Target, a DUF5071 domain-containing protein from Paenibacillus: MTESNHLIPKSKFDFGAIQRLQQLDPQALIPILSELLVWLQDINWPVAIPMSKILLIVPNEIVPHVRNVLHTNDSEWIEWCLQYIVSFLPVALIRKLEPELQRIAYSPTKEEVEGESHLTAQELLQTLDNH

Starting antibody Fv: VH: DVQLQESGPSLVKPSQTLSLTCSVTGDSITSDLWSWIRKFPGNRLEYMGYVGYKGDSSYNPSLKSRISITRDTSKNQYYLDLNSVTTEDTATYYCANFYGFYWGQGTLVTVSA VL: DIVLTQSPATLSVTPGNSVSLSCRASQSVDDGLHWYQQKSHESPRLLIKFATTLESGIPSRFSGSGSGTDFTLSINSVETEDFGMYFCQQNSGEPLTFGGGTKLEIK

Folding the sequences together gives this model.
Amino acid sequence: MTESNHLIPKSKFDFGAIQRLQQLDPQALIPILSELLVWLQDINWPVAIPMSKILLIVPNEIVPHVRNVLHTNDSEWIEWCLQYIVSFLPVALIRKLEPELQRIAYSPTKEEVEGESHLTAQELLQTLDNH
Amino acid sequence: DVQLQESGPSLVKPSQTLSLTCSVTGDSITSDLWSWIRKFPGNRLEYMGYVGYKGDSSYNPSLKSRISITRDTSKNQYYLDLNSVTTEDTATYYCANFYGFYWGQGTLVTVSA
Amino acid sequence: DIVLTQSPATLSVTPGNSVSLSCRASQSVDDGLHWYQQKSHESPRLLIKFATTLESGIPSRFSGSGSGTDFTLSINSVETEDFGMYFCQQNSGEPLTFGGGTKLEIK
Repeated sequence: MTESNHLIPKSKFDFGAIQRLQQLDPQALIPILSELLVWLQDINWPVAIPMSKILLIVPNEIVPHVRNVLHTNDSEWIEWCLQYIVSFLPVALIRKLEPELQRIAYSPTKEEVEGESHLTAQELLQTLDNH
Repeated sequence: DVQLQESGPSLVKPSQTLSLTCSVTGDSITSDLWSWIRKFPGNRLEYMGYVGYKGDSSYNPSLKSRISITRDTSKNQYYLDLNSVTTEDTATYYCANFYGFYWGQGTLVTVSA
Repeated sequence: DIVLTQSPATLSVTPGNSVSLSCRASQSVDDGLHWYQQKSHESPRLLIKFATTLESGIPSRFSGSGSGTDFTLSINSVETEDFGMYFCQQNSGEPLTFGGGTKLEIK
């Protein structure tokens, strides 16, 4: 059975999983988005940037999973989701994350300030104001 | 049309630092991971390390105390510095992207007194 | 380190015949195994990625099979341009490693 577990990278070097994901029907990505999004926790992982592009194939469906990340305490994962997913979403979908962006921009944790996520969130909010 | 070209000295004396440059054309150096690989006499290949998307480097542990891989995004180049070389470092040195789709032509570096 | 053992070290073949080259890993590399060709005075050329996927521009007489620890590169109807060195390489674990190579030569 071609199970979804070979679709999830087994290591930071698993470009085989990336290749298989790139060839999927977009609908097949939807059940595993939360497991795929884990691979943006460190942007220096070789699979991270290719994975971010795959996740943007289904932009409506990734929004709830990104929202969940923005509610964690993992400030690096938050920053990479902002820079590599949220910044590439259509404005209408960025707007669905506005409450989380407001929290990060104006009530950041110490770690979010150190990683400059509050500035990233402020820039994204300005995009919303200009539309 | 990504192309890689190694440059640097062909002869280095023992105890000196071997320094090589890889010039990348056809793509931005920030869009991929870039590696150094060497081939010893006798056809043994060794993966030396790479520089990542944000400029952090990862090295083969066998070389970690002697190796540095860096980049200059304004010149679209990345570099190998290998300190304290011995005759055992004589090899053909290749630059390549991490997954090996693009390789330079290779440059033979001889370490000899 | 993950050791890749290639066999045979040298394989002599008459053009038109088919051959198989073996690569065995000291531990599972799943499908993170790749095959390269290197002719004299040339850079390595990627043939097969992820054990079985033919790289664009590589003739269909090349194929790869296997997973885990045992991998095979097959060349159907060898042509004179196919003679040279063949290396396997794994990227499942650090450090990344290469096999010792198989020399394919004319019989």

The site spans loop residues Phe13, Asn44 and Pro46 and neighbouring helices bearing Phe15, Gln19, Arg20 and Tyr84. Binder residues are prefixed H: (heavy chain) or L: (light chain) and numbered sequentially along each chain; unprefixed residues are the target's. All structures and outcomes here are computed, so they are plausible but untested predictions. Each step makes one or more swaps in the running best and is compared with it.

## Step 1: H:Y99Q

Q: H:Tyr99, in CDR-H3, packs against Phe15 and Pro46. Does H:Y99Q sacrifice predicted binding strength?

A: No, predicted strength improves, and the swap is carried forward. H:Gln99 still meets Phe15, though both it and H:Phe98 are now clear of Pro46. A slimmer side chain may fit better here, but the contacts alone do not explain the gain.

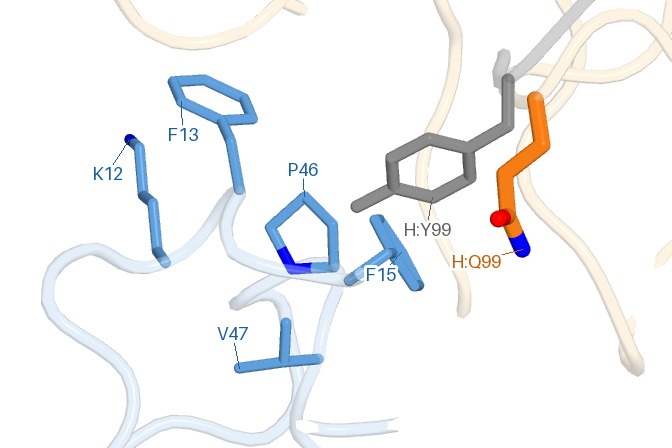
H:Y99Q near Phe15 and Pro46, with the old side chain gray, the new one orange and target residues blue. Each close-up shows one of several predicted models, with close polar atoms joined by dashes; the description keeps to bonds found in a majority of the models.

## Step 2: H:L33M

Q: H:Leu33, in CDR-H1, rests on Pro46. H:L33M: keep or toss, going by predicted binding?

A: Toss; predicted binding worsens sharply. Methionine also reaches Pro46, so no lost contact accounts for this. Leucine's compact, branched shape may suit the proline ring better than a longer side chain.

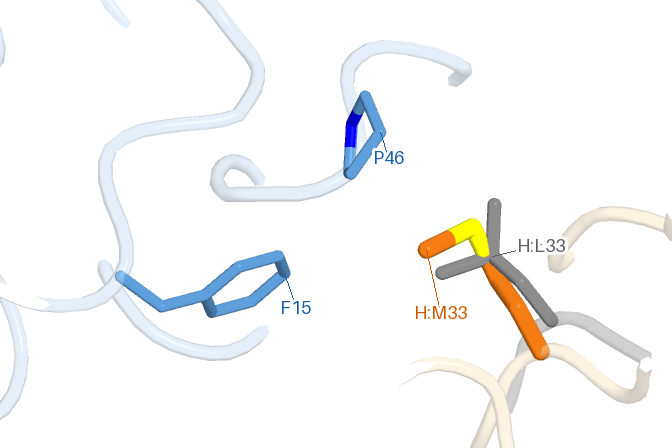
H:L33M with Phe15 and Pro46.

## Step 3: L:F50M

Q: L:Phe50, in CDR-L2, lies across Phe15, Gly16 and Gln19. Should L:F50M be avoided?

A: Not necessarily; it is predicted to be about neutral, and the running best stands. Methionine covers Phe15 and Gly16 but misses Gln19, while H:Phe98 regains Pro46. An aromatic ring seems dispensable on this helix face.

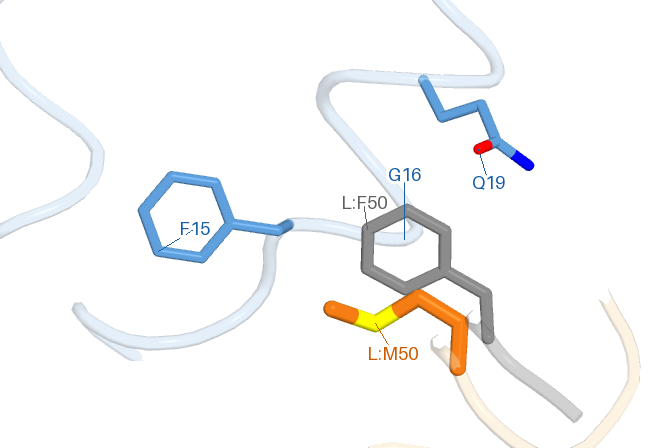
L:F50M with Phe15, Gly16 and Gln19.

## Step 4: L:E94W

Q: L:Glu94, in CDR-L3, forms a salt bridge with Lys12 and leans on Phe13. Would L:E94W make the binder better?

A: Probably not; modelled binding looks unchanged, so L:Glu94 stays. Tryptophan keeps Phe13 and gives up the Lys12 bridge, while L:Asp30 pairs with Lys10. The new bridge may offset the old, or neither may count for much.

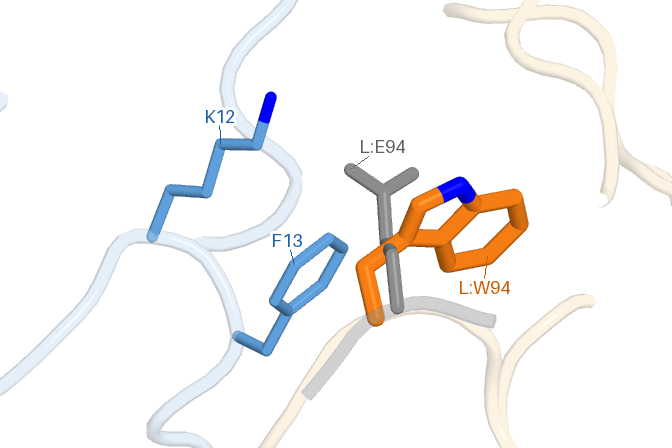
L:E94W with Lys12 and Phe13.

## Step 5: H:D56Y + L:N91T

Q: H:Asp56, in CDR-H2, hydrogen-bonds to Asn44 and packs against it; L:Asn91, in CDR-L3, grazes Phe13. Is H:D56Y + L:N91T predicted to be affinity-enhancing, affinity-reducing or neutral?

A: Affinity-enhancing in the model, and both swaps join the running best. H:Tyr56 lies against Asn44 without the hydrogen bond, L:Thr91 still only grazes Phe13, and H:Tyr50 gains contact with Pro46. Broader packing on this loop may help, but neither swap can claim the credit alone.

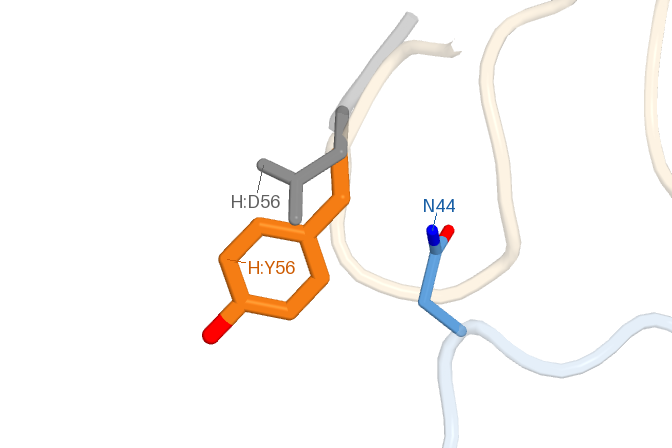
H:D56Y with Asn44.

## Step 6: H:K54Y

Q: H:Lys54, in CDR-H2, now hydrogen-bonds to Gln83 and packs against Tyr84. Does H:K54Y sacrifice predicted binding strength?

A: Yes, predicted strength falls, and lysine stays. Tyrosine packs against Ile43, Trp80 and Tyr84 and hydrogen-bonds to Gln83 and Tyr84, so a richer set of contacts is no guarantee. Lysine's flexibility or charge may matter at a site that includes Glu79 and Glu116.

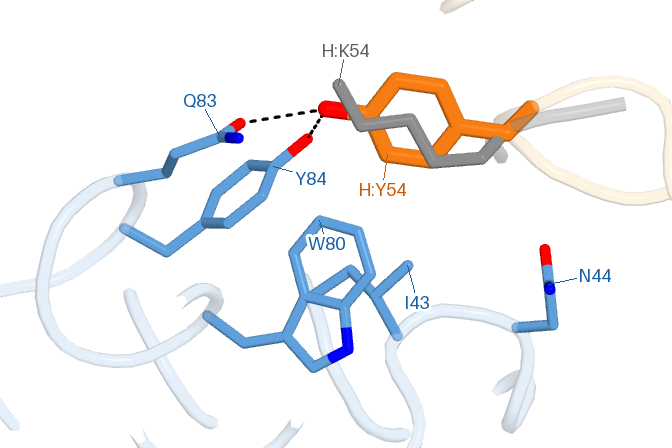
H:K54Y with Ile43, Trp80, Gln83 and Tyr84.

## Step 7: L:D31M

Q: L:Asp31, in CDR-L1, forms a salt bridge with Arg20 but sits near the like-charged Asp14. L:D31M: keep or toss, going by predicted binding?

A: Toss; predicted binding worsens. Methionine finds no stable contact with the target. The attraction to Arg20 apparently outweighs any repulsion from Asp14.

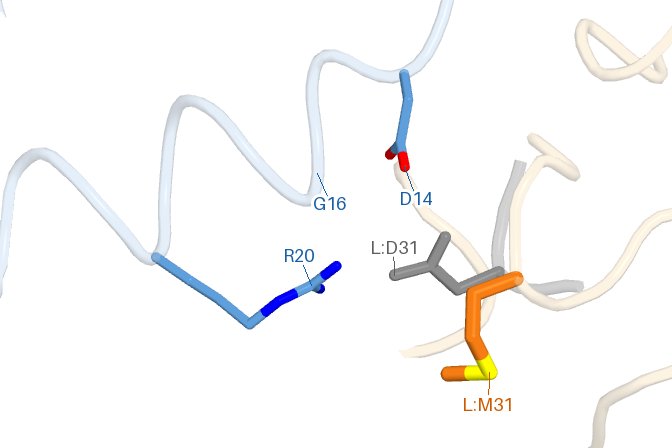
L:D31M with Asp14, Gly16 and Arg20.

## Step 8: H:Y53K

Q: H:Tyr53, in CDR-H2, packs against Pro46 and Ile49 and hydrogen-bonds to the Pro46 backbone. Should H:Y53K be avoided?

A: Yes, predicted binding drops steeply, and the swap is discarded. The model cannot place this variant reliably, so its contacts are unknown. A positive charge may be unwelcome on this largely nonpolar patch, with the target's Lys53 in the vicinity.

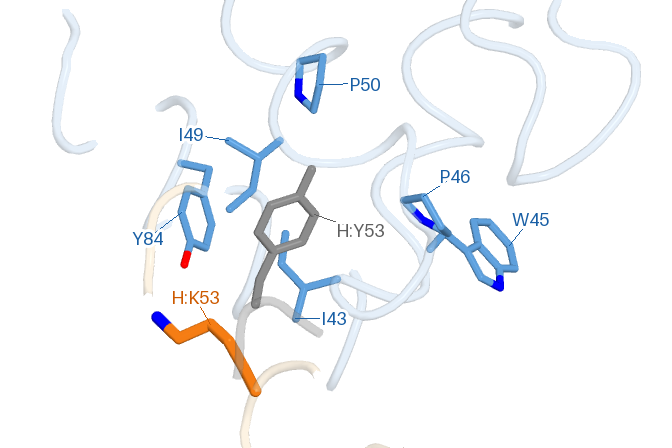
H:Y53K laid onto the earlier design's pose, with Pro46, Ile49 and Tyr84.

## Step 9: H:Y53E + L:F50L

Q: H:Tyr53 holds Pro46 and Ile49 as before, and L:Phe50 currently covers Phe15 and Gly16. Would H:Y53E + L:F50L make the binder better?

A: Probably, yes, and by a large predicted margin; both swaps are carried forward. The pose shifts. H:Glu53 packs against Ile43, Trp80 and Tyr84, hydrogen-bonds to Tyr84 and makes a backbone hydrogen bond with Asn44. L:Leu50 spans Phe15, Gly16 and Gln19.

The backbones of H:Thr30 and H:Ser31 now bond to Tyr84 and the target's Lys53 respectively, and H:Lys54 bonds to the Gly115 backbone. H:Tyr50 leaves Pro46, and L:Glu94 loses its Lys12 bridge. The new hydrogen-bond network plausibly drives the gain, though the two swaps' shares cannot be separated.

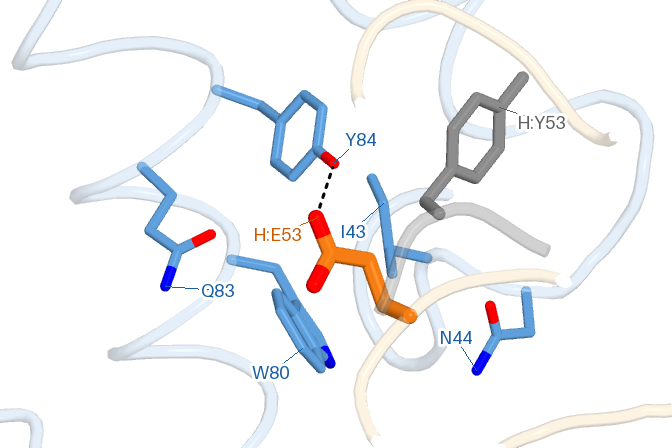
H:Y53E with Ile43, Asn44, Trp80 and Tyr84, the old binder laid onto the new pose.

## Step 10: H:F98Y

Q: H:Phe98, in CDR-H3, touches Phe13, Phe15 and Pro46. Is H:F98Y predicted to be affinity-enhancing, affinity-reducing or neutral?

A: Affinity-enhancing in the model, so it enters the running best. Tyrosine keeps Phe15 and Pro46 but releases Phe13, and L:Thr91 now packs against Phe15. The added hydroxyl makes no evident hydrogen bond to the target, so the benefit may come from repacking around Phe15.

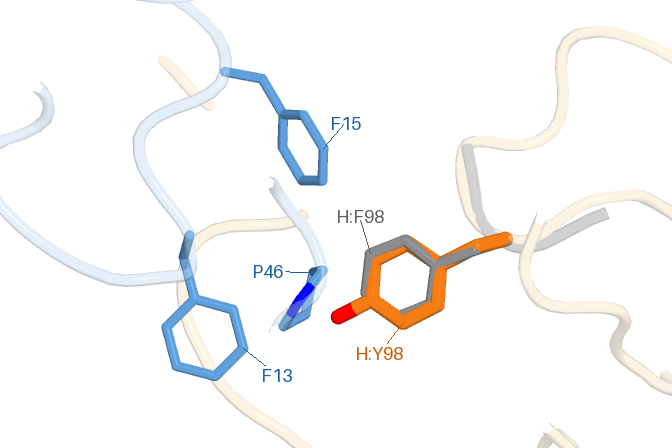
H:F98Y with Phe13, Phe15 and Pro46.

## Step 11: H:D32I

Q: H:Asp32, in CDR-H1, only brushes Ile49. Does H:D32I sacrifice predicted binding strength?

A: Yes, a great deal of predicted strength is lost, and aspartate stays. Isoleucine likewise just brushes Ile49, and L:Thr91 slips off Phe15. These small changes hardly explain the drop; aspartate may help shape the loop that presents H:Thr30, H:Ser31 and H:Leu33.

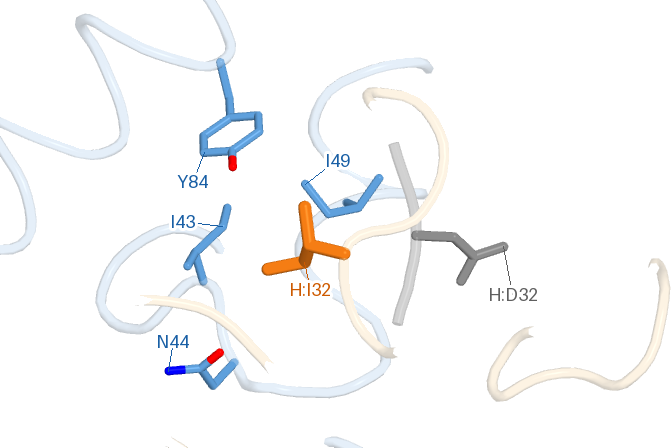
H:D32I with Ile43, Asn44, Ile49 and Tyr84.

## Step 12: L:T53V + L:S92G

Q: L:Thr53, in CDR-L2, packs against Gln19 and hydrogen-bonds to it; L:Ser92, in CDR-L3, hardly reaches Phe13. L:T53V + L:S92G: keep or toss, going by predicted binding?

A: Either; predicted binding is essentially unaffected, and the running best is retained. Valine preserves the packing without the hydrogen bond, and glycine remains at the fringe of Phe13. Unless the swaps cancel out, neither hydroxyl contributes much.

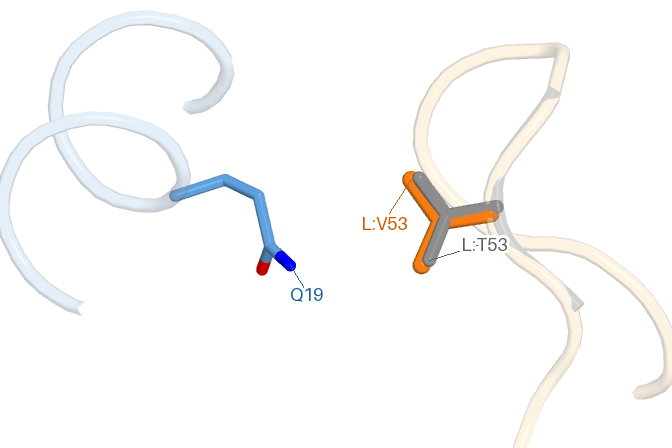
L:T53V with Gln19.

## Step 13: H:L33Y + L:E94D

Q: H:Leu33 sits on Pro46, and L:Glu94 now meets only Phe13. Should H:L33Y + L:E94D be avoided?

A: Yes, predicted binding drops heavily, and neither swap is kept. The pose shifts, with H:Tyr33 packing along Asn44, Trp45 and Pro46 and bonding to the Ile43 backbone. L:Asp94 touches Phe13 and restores the Lys12 bridge, and H:Tyr50 engages Asn44 and Pro46.

However, H:Thr30 and H:Ser31 lose their backbone hydrogen bonds, and H:Glu53 leaves Trp80. Given steps 2 and 4, the bulkier H:Tyr33 is the likelier culprit, though it is not tested alone.

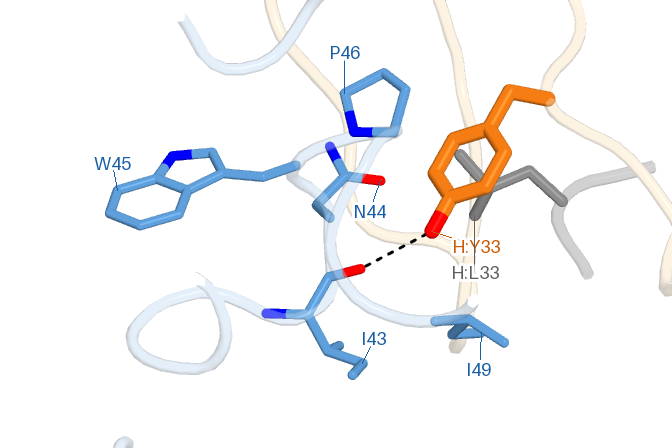
H:L33Y with Ile43, Asn44, Trp45 and Pro46.

## Step 14: H:Y56I

Q: H:Tyr56 lies against Asn44. Would H:Y56I make the binder better?

A: Probably not; modelled binding looks worse, so tyrosine stays. Isoleucine still touches Asn44, but L:Thr91 loses Phe15. A flat ring may cover the asparagine better than a branched side chain does.

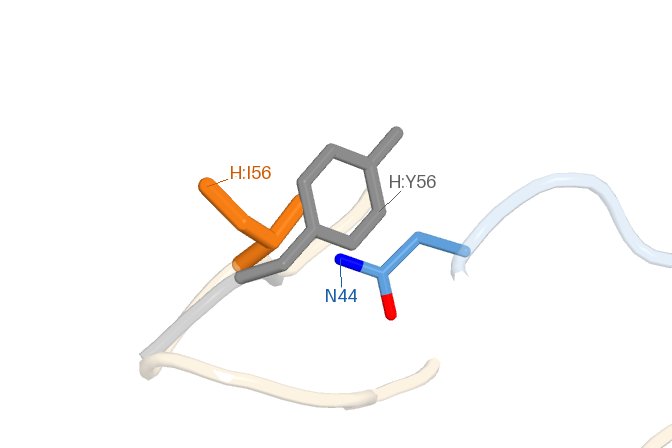
H:Y56I with Asn44.

## The resulting design

The best design overall comes from step 10 and carries H:Y53E + H:D56Y + H:F98Y + H:Y99Q + L:F50L + L:N91T. Its interface is modelled with confidence, and it is predicted to bind far better than the start.

Final sequence: VH: DVQLQESGPSLVKPSQTLSLTCSVTGDSITSDLWSWIRKFPGNRLEYMGYVGEKGYSSYNPSLKSRISITRDTSKNQYYLDLNSVTTEDTATYYCANYQGFYWGQGTLVTVSA VL: DIVLTQSPATLSVTPGNSVSLSCRASQSVDDGLHWYQQKSHESPRLLIKLATTLESGIPSRFSGSGSGTDFTLSINSVETEDFGMYFCQQTSGEPLTFGGGTKLEIK

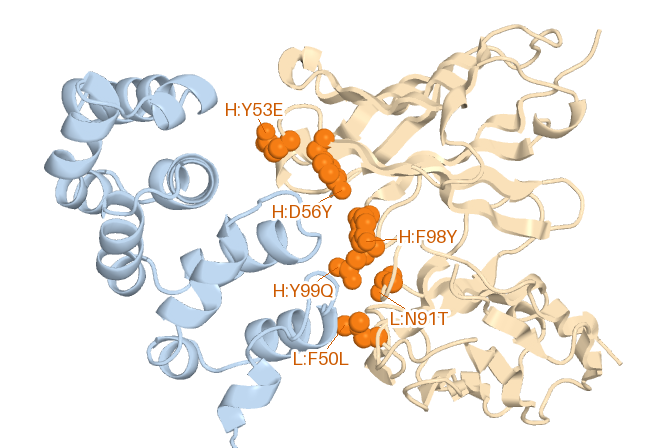
The whole final complex, with the target pale blue, the binder pale orange and side chains that differ from the start as orange spheres.

## What this target wants

Around Phe15 and Pro46, the predictions favor close packing without excess bulk: H:Leu33 on the proline, H:Tyr98 across both, and H:Gln99, L:Thr91 and a nonpolar residue such as L:Leu50 on the phenylalanine.

Around Ile43, Asn44, Trp80 and Tyr84, they favor the pose with H:Glu53 hydrogen-bonded to Tyr84, flexible H:Lys54 reaching Gly115, and aromatic H:Tyr56 covering Asn44. The backbones of H:Thr30 and H:Ser31 help secure it, possibly supported by H:Asp32. Arg20 calls for an acidic partner, L:Asp31, whereas the Lys12 salt bridge and the Gln19 hydrogen bond appear optional.

The predictions argue against longer or bulkier replacements for H:Leu33, lysine in place of H:Glu53, tyrosine for H:Lys54, isoleucine for H:Tyr56, and nonpolar replacements for H:Asp32 or L:Asp31.